# Shaping a minibinder against YafP

The target was YafP, a putative N-acetyltransferase from Gammaproteobacteria, and the binder was a helical miniprotein of 91 residues.

Target sequence: MTTATEITIRKYRIKDLSPVVRLFTDSVHELTAAAYDETQRYAWASRTPNLDTWQDRLASLETLVAEDGNALAGFISYEPSGAIDLVFTGPNYARQGIASALYQEAEQQLQQKGVKELQTEASVIARPFFEKHGFEVIEEQQVTMKGTQFLRFKMHKTLQGS

Starting binder: SSYQEELYNFIFSGGNFSERFREAMRRLLEFERKIFENGGDLSDEEVEELKAVMEEVAELAGEERDELSEAKRNAILQLLPDFVWWLNVSD

Computed backbone of the complex, before any changes:
């Protein structure tokens, strides 16, 4: 496990696309490799996007990356309007406060642009992270996929800074 | 009731699953509840325990593949990416 020595947060550039995608997919692959072959991992992790899909997703978003020297440690993506899309850290940088630092920078930048409210959709597991940062649940949603319902939470935070 | 409750009932009442798989799933669902109830905090020992349970669930879900419909298998394994996210993102 890598310990971060100095974390800097900066805007995403197109050359970061491949490292961002790899950071996301490596976490899924580490846990599923023993149970599934590559075809099954692709089918099971149908939300593991290829580079073109990721490029399209990120083209309409603002994204910040966290670096430890030259290594990508994490990223956060969000709409300019204040909808938080994704926040991730690499498996080698887990549990070092990097996701919180990324979120706090994104909030600060959105607040500086005059955004008054933030939103996100969180899983049961992600909900405590957003609650720690002041989000509240405003709607519980059932999302059906392949005949099974999944629980998601629409969450909201009012920014202070008038 | 939550999807967690529906999944719990399927595994423990409706399916023909091994006791080892049922126990692994019970432990994983208890970690989900603990994370939710504790504001996302686990001790370092609990984190290591969670990782071991996640690996066991993944292995046993692969062994139970023929007993599961595709939809139910996907529902059971949806939890693993959420825990991976939590392990990487949480402080």
């Amino acid at each position: 496990m890598t310990t971060a020595t100095e974390i800097t947060i900066r805007k995403y550039r197109i050359k970061d696309l491949s490292p961002v995608v790899r950071l996301f997919t490596d976490s899924v692959h580490e846990l599923t490799a023993a149970a599934y072959d590559e075809t099954q991992r692709y089918a099971w992790a149908s939300r593991t996007p290829n580079l073109d899909t990721w490029q399209d997703r990120l083209a309409s978003l603002e994204t910040l990356v966290a670096e430890d020297g030259n290594a990508l440690a994490g990223f956060i993506s969000y709409e300019p309007s204040g909808a938080i899309d994704l926040v991730f850290t690499g498996p080698n940088y887990a549990r070092q406060g990097i996701a919180s630092a990324l979120y706090q920078e994104a909030e600060q930048q959105l607040q500086q642009k005059g955004v008054k409210e933030l939103q996100t959709e969180a899983s049961v597991i992600a909900r405590p992270f957003f609650e720690k940062h002041g989000f509240e649940v405003i709607e519980e949603q059932q999302v059906t996929m392949k005949g099974t319902q999944f629980l998601r939470f629409k969450m909201h935070k009012t920014l202070q800074g008038s | 009731s939550s999807y967690q409750e529906e999944l719990y009932n399927f595994i423990f009442s409706g399916g023909n699953f091994s006791e080892r798989f049922r126990e692994a799933m019970r432990r994983l669902l208890e970690f989900e509840r603990k994370i939710f109830e504790n504001g996302g905090d686990l001790s370092d020992e609990e984190v290591e325990e969670l990782k071991a349970v996640m690996e066991e669930v993944a292995e046993l879900a692969g062994e139970e593949r023929d007993e599961l419909s595709e939809a139910k298998r996907n529902a059971i394994l949806q939890l693993l990416p959420d825990f991976v996210w939590w392990l990487n993102v949480s402080d």

Every structure and binding outcome here came from computation, and none was measured.

The starting design leaned mostly on its fourth helix. There, W85 packed against the target's F88, A126 and F129 and hydrogen-bonded to the backbone of target V87, while V89 sat against target F88, A99 and F129. The binder's E32, F36, F83 and W86 gathered around target V124 and I125. Near the binder's N-terminus, Y3 touched target V124, F150 and L151, and at its C-terminus, D91 hydrogen-bonded to target G97 and S100.

## Round 1: E32D

The first mutation was E32D, and it gave a looser predicted binder than the starting design. In the binder's second helix, E32 had packed against target V124 and I125. Aspartate keeps the charge but is a carbon shorter, so it may have offered that hydrophobic patch too little nonpolar surface. The variant could not be placed with confidence, and it was dropped.

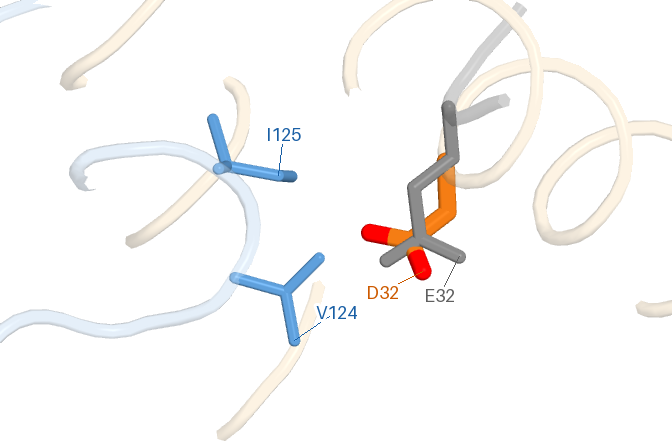
E32D beside target V124 and I125, with the old side chain in gray, the new one in orange and target residues in blue. The close-ups each come from a single predicted structure, whose polar contacts are dashed; the discussion ignores those that don't recur across predictions.

## Round 2: W86N

The W86N variant made a weaker predicted interaction than the running best. The tryptophan, on the fourth helix, had rested against target I125. A small, polar asparagine is probably a poor cover for an isoleucine, though there was no reliable model of the complex to confirm this.

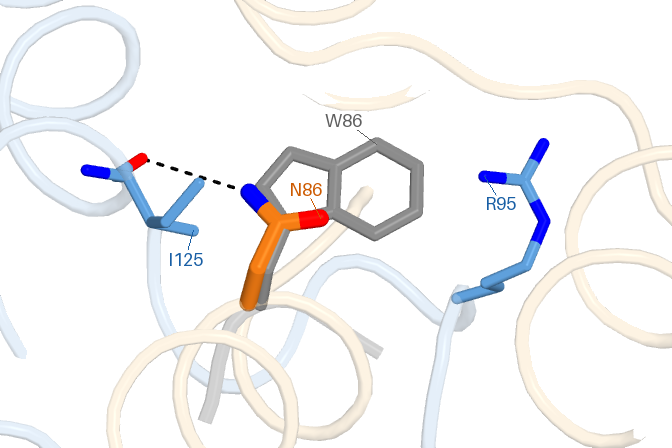
W86N with target R95 and I125.

## Round 3: L42K and Q78M

With L42K and Q78M, the binder was predicted to hold the target less firmly. L42, in a loop, had only grazed target R95, and Q78, on the fourth helix, had packed against target F150. A lysine near an arginine could be repelled, but the binding arrangement became uncertain and neither mutation could be singled out.

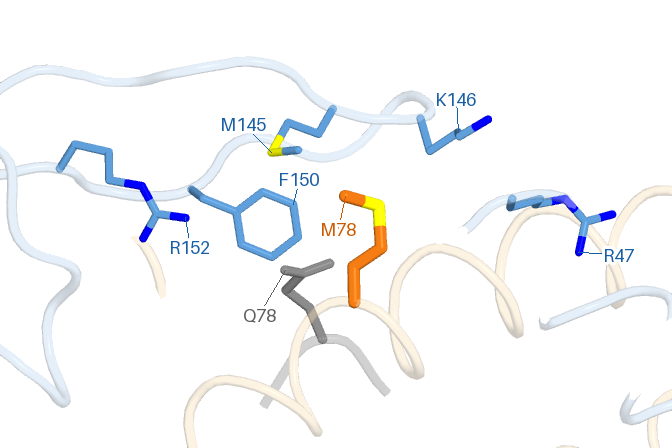
Q78M with target M145, K146, F150 and R152.

## Round 4: E6R

The E6R variant's predicted grip tightened greatly. This first-helix position went from brushing target Q149 to brushing target Q142, and the binder's F10 began packing against target T148. Such light contacts hardly explain so large a gain. Reversing the charge may have helped the helix settle against the target. E6R entered the running best.

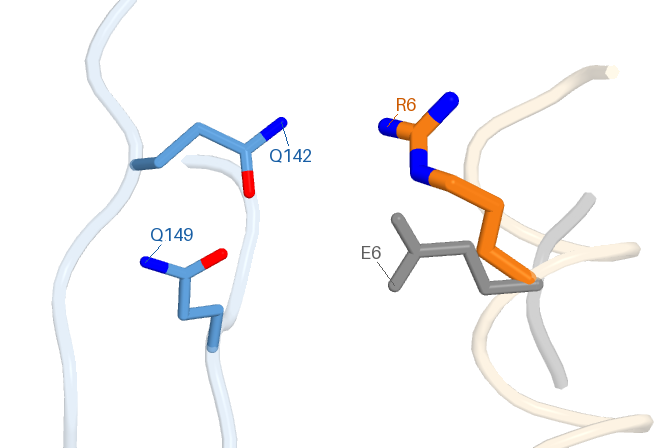
E6R with target Q142 and Q149.

## Round 5: G39W and V47D

When G39W and V47D were made, predicted binding was poorer. D47, on the third helix, turned a faint contact with target R95 into a salt bridge. In the nearby loop, W39 packed against target E131, replacing the glycine's backbone hydrogen bond to target K132, and the binder's D41 lost its salt bridge to that lysine. The new contacts apparently did not repay the disturbance.

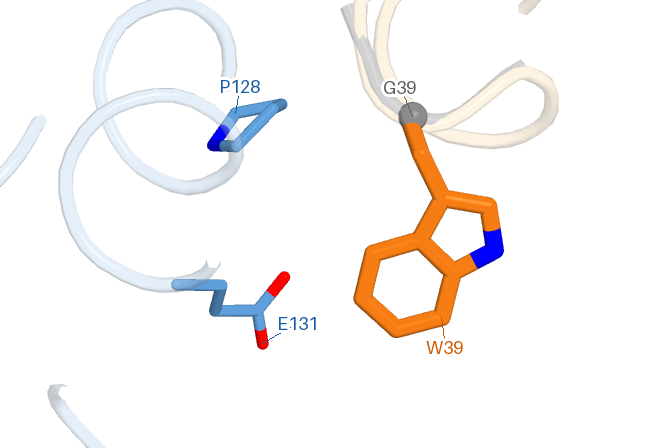
G39W with target P128 and E131.

## Round 6: I35M, F36Y and F83M

Together, I35M, F36Y and F83M sharply reduced predicted affinity. On the second helix, I35 had lightly touched target I125 and P128, and F36 had packed against target V124 and R127. F83 had met target I125 from the fourth helix. Reshaping so much of one hydrophobic cluster may have spoiled its fit, but no trustworthy placement emerged to show how.

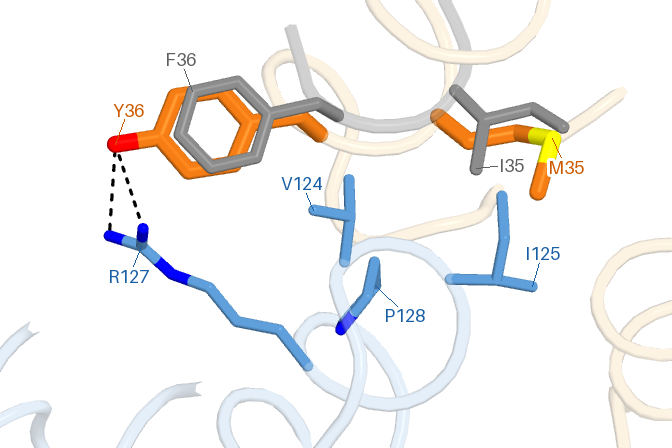
F36Y and I35M with target V124, I125, R127 and P128.

## Round 7: F36D, N74M and D91M

Next came F36D, N74M and D91M, which produced a much looser predicted binder. D36 formed a salt bridge with target R127, but put a charge beside target V124 where an aromatic ring had been. M74 packed against target K146, as the asparagine had. M91 exchanged hydrogen bonds to target G97 and S100 for packing against target R95. The binder also lost its links to target K132 and Y3's contact with target F150, so the damage had several possible sources.

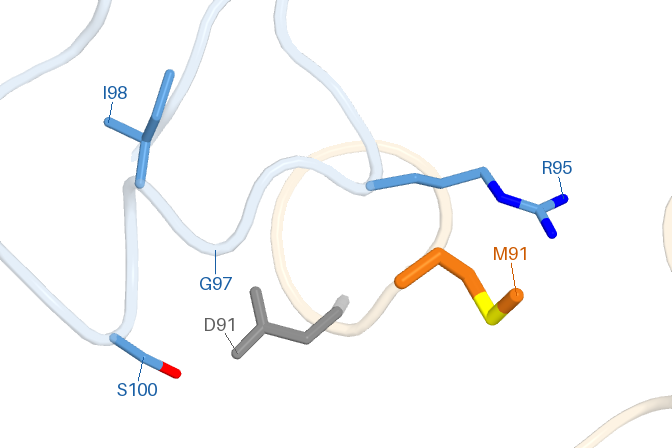
D91M with target R95, G97, I98 and S100.

## Round 8: Y3R

The Y3R variant lost a great deal of predicted binding strength. The tyrosine had lain against target F150 and L151, whereas the arginine packed against target V124 instead. The binder's G39 also lost its hydrogen bond to target K132. This lone substitution suggested that the F150 and L151 surface prefers a hydrophobic partner to a flexible, charged one.

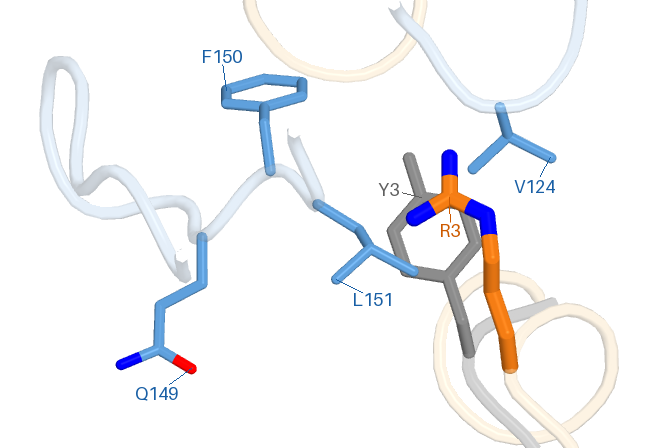
Y3R with target V124, Q149, F150 and L151.

## Round 9: Y3V, A58F and P81L

With Y3V, A58F and P81L, the modelled binder held the target about as firmly as the running best, which stayed in place. V3 kept target L151 but let go of F150. On the third helix, F58 reached target L31, T32 and W44, where alanine had touched Y36. L81 packed against target W44, as the proline had. Valine may be a passable hydrophobic substitute at position 3, or the added bulk elsewhere may have offset a loss.

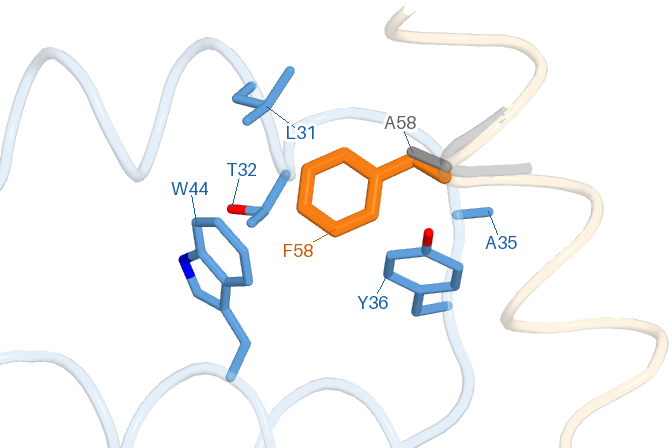
A58F with target L31, T32, A35, Y36 and W44.

## Round 10: L7F, E32R and D91Y

With L7F, E32R and D91Y, the computed grip loosened greatly. L7 had skimmed target T148 and F150, but F7 found no lasting contact. R32 still packed against target V124 and I125. Y91 gave up the hydrogen bonds to target G97 and S100 for packing and a backbone hydrogen bond with target R95. The binder's links to target K132 and the backbone bond from A71 to target T148 also vanished, leaving no single culprit.

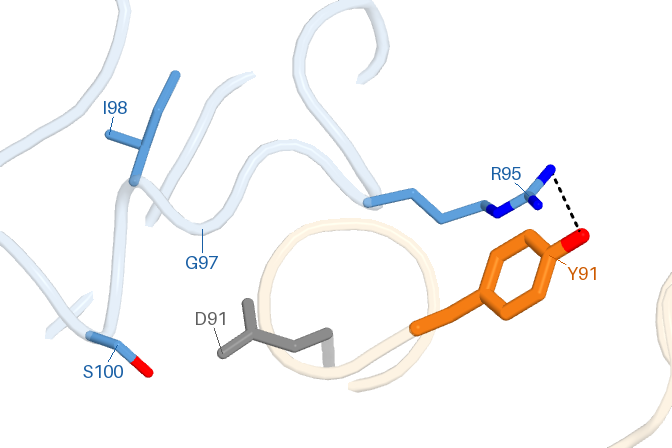
D91Y with target R95, G97, I98 and S100.

## Round 11: D82E, V84A and V89T

When D82E, V84A and V89T were made along the fourth helix, predicted binding improved. E82 formed a salt bridge with target R152, where the aspartate had only brushed S123 and I125. The smaller A84 kept target V28 but released S27 and L31, and the binder's L87 took up contact with that leucine.

The binder's T89 packed against target V87 and F88 and hydrogen-bonded to the backbone of the target's own T89. Threonine is shaped like valine but carries a hydroxyl, which plausibly suits a site with an available backbone partner. All three were carried forward, their separate contributions unknown.

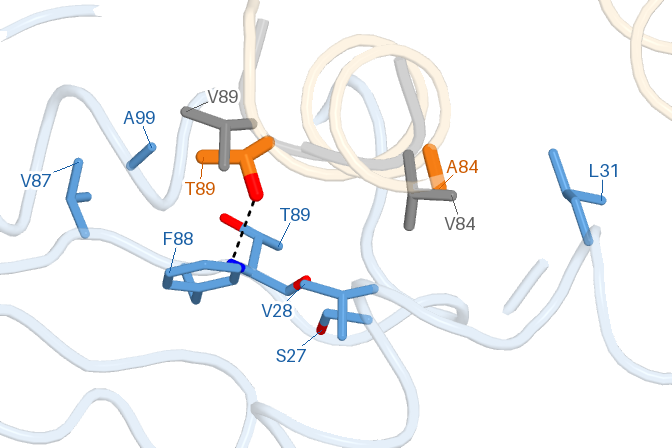
V89T and V84A with target S27, V28, L31, V87, F88, T89 and A99.

## Round 12: E82D and N88Q

The pairing of E82D and N88Q lowered predicted affinity. Back at aspartate, position 82 kept the salt bridge to target R152, so that bond did not require glutamate. Q88 retained the asparagine's contacts with target S27 and P91, while adding packing on S27 and a backbone hydrogen bond to target T89. The contacts did not account for the decline.

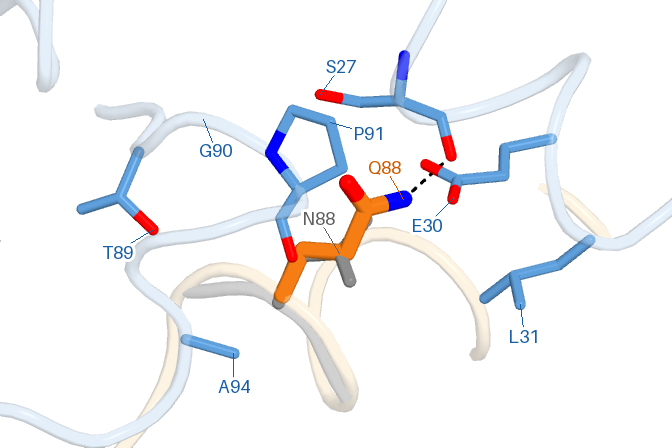
N88Q with target S27, E30, L31, T89, G90, P91 and A94.

## Round 13: I35V and A58R

The mutations I35V and A58R yielded a looser predicted binder. V35 stayed at the fringe of target I125 and P128. R58 packed against target L31, T32 and A34, where alanine had touched A35. The binder's A84 gained contact with target L31, but L87 lost it, and N88 lost its hydrogen bond to target S27. Since phenylalanine at 58 had been tolerated in another combination, bulk alone seemed an unlikely explanation.

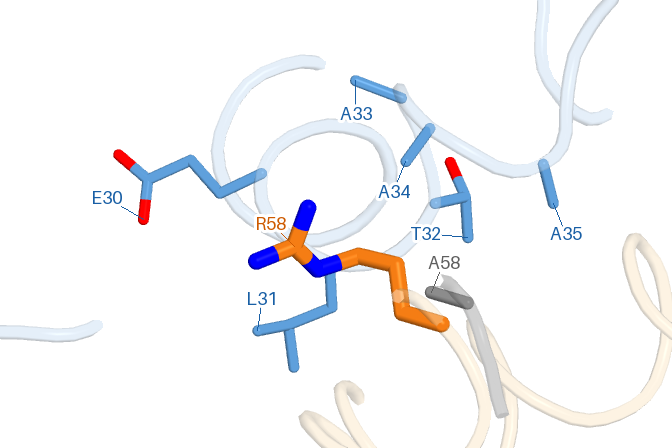
A58R with target E30, L31, T32, A33, A34 and A35.

## Round 14: E32M and W86Y

The variant with E32M and W86Y gained predicted strength over the running best. M32 packed against target V124 and I125 as the glutamate had, but without bringing a charge to that hydrophobic surface. Y86 kept an aromatic ring against target I125, and the binder's D41 regained its salt bridge with target K132. A better chemical match to the patch is a reasonable inference, though neither mutation was tested alone. Both were kept.

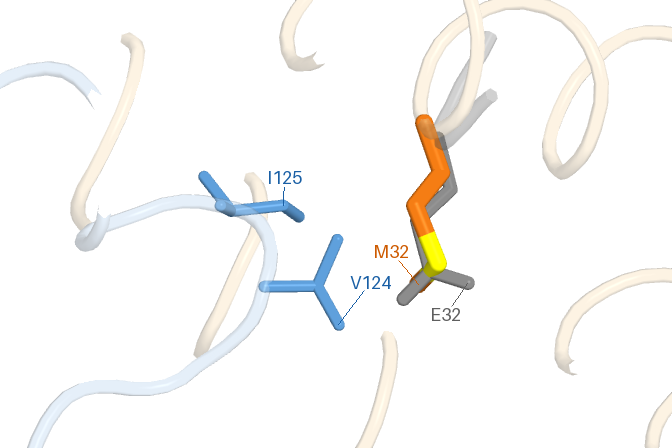
E32M with target V124 and I125.

## Round 15: A84I and D91N

With A84I and D91N, the binder was expected to hold the target about as firmly as before, and neither was adopted. I84 packed against target S27, V28 and L31, where alanine made only glancing contact. N91 left target G97, losing its hydrogen bond, and rested against R95. A gain and a loss may have cancelled, or both positions may simply tolerate these residues.

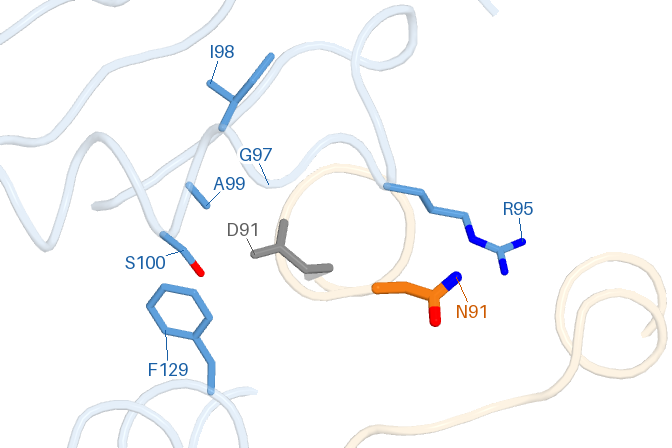
D91N with target R95, G97, I98, A99, S100 and F129.

## Round 16: W85V

The W85V variant's predicted grip loosened dramatically. Valine still touched target F88, but no longer reached A126 or F129, and the hydrogen bond to the backbone of target V87 disappeared. The binder's T89 and R6 lost their hydrogen bonds too. Tryptophan combines a broad ring with a hydrogen-bond donor, and this pocket probably needs that size and perhaps the donor as well.

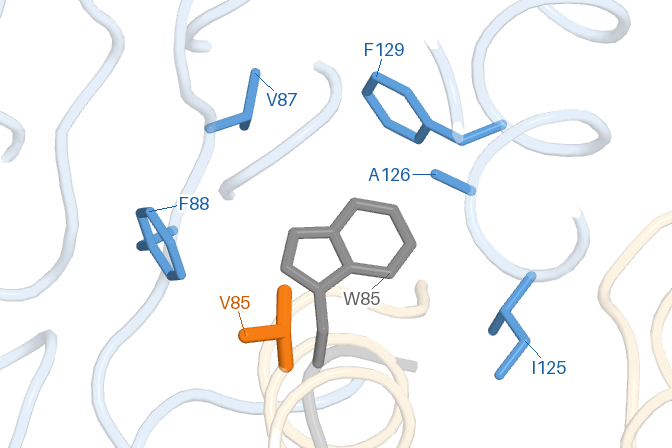
W85V with target V87, F88, I125, A126 and F129.

## Round 17: L7V, I35K and N74Q

When L7V, I35K and N74Q were made, predicted binding was far poorer. V7 lost the leucine's light contacts with target T148, Q149 and F150. K35 brushed only target P128, leaving I125, while Q74 stayed against target K146. The binder's R6 lost its hydrogen bond to target Q142. A charge beside the hydrophobic patch may have hurt, but these small contact changes did not clearly explain the size of the drop.

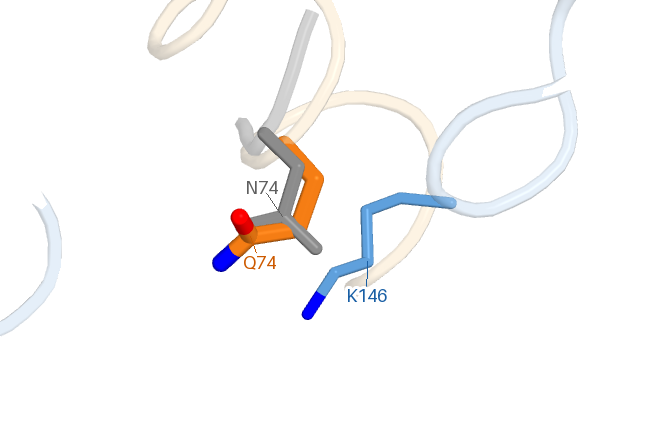
N74Q with target K146.

## Round 18: G40L, Y86I and D91Y

The combination of G40L, Y86I and D91Y greatly reduced predicted affinity. L40 packed against target P128 and K132, which the loop glycine had scarcely touched, but the binder's D41 lost its salt bridge to that lysine. I86 still met target I125, now without an aromatic ring. Y91 abandoned target G97 and only grazed R95, and the binder's R6 lost its bond to target Q142. Any of the mutations could have contributed.

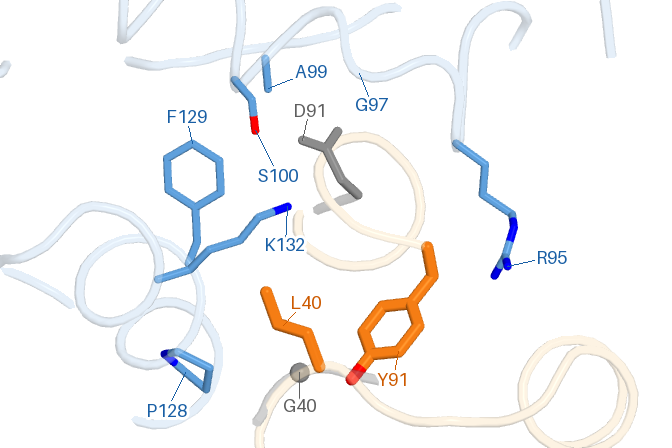
D91Y and G40L with target R95, G97, A99, S100, P128, F129 and K132.

## The best design and what YafP wants

The best design came from round 14 and carried E6R, E32M, D82E, V84A, W86Y and V89T. It was predicted to bind far better than the start, with a confidently modelled interface.

Final binder: SSYQERLYNFIFSGGNFSERFREAMRRLLEFMRKIFENGGDLSDEEVEELKAVMEEVAELAGEERDELSEAKRNAILQLLPEFAWYLNTSD

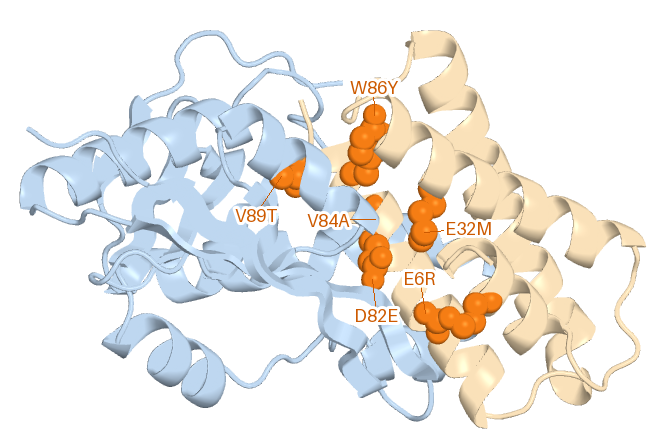
The final complex, with the target in pale blue, the binder in pale orange and side chains that differ from the start as orange spheres.

The clearest evidence came from single mutations. The predictions favored tryptophan at binder position 85, against target F88, A126 and F129, tyrosine over arginine at 3, against target F150 and L151, and arginine over glutamate at 6, near target Q142.

Over target V124 and I125, they favored a hydrophobic cover of methionine at 32 and aromatic rings at 36, 83 and 86. Around it, they favored threonine at 89 for a backbone hydrogen bond, and acidic residues at 82 and 41 facing target R152 and K132. These preferences were less certain, because they rested mostly on combined mutations and modelled contacts.

The predictions argued against shrinking W85 or putting short polar residues at 32 or 86. Bulky replacements for G39, G40 or D91 also appeared only in variants that fared worse. A new salt bridge was not enough to rescue a variant, so the predictions favored securing the hydrophobic contacts first and fitting polar ones around them.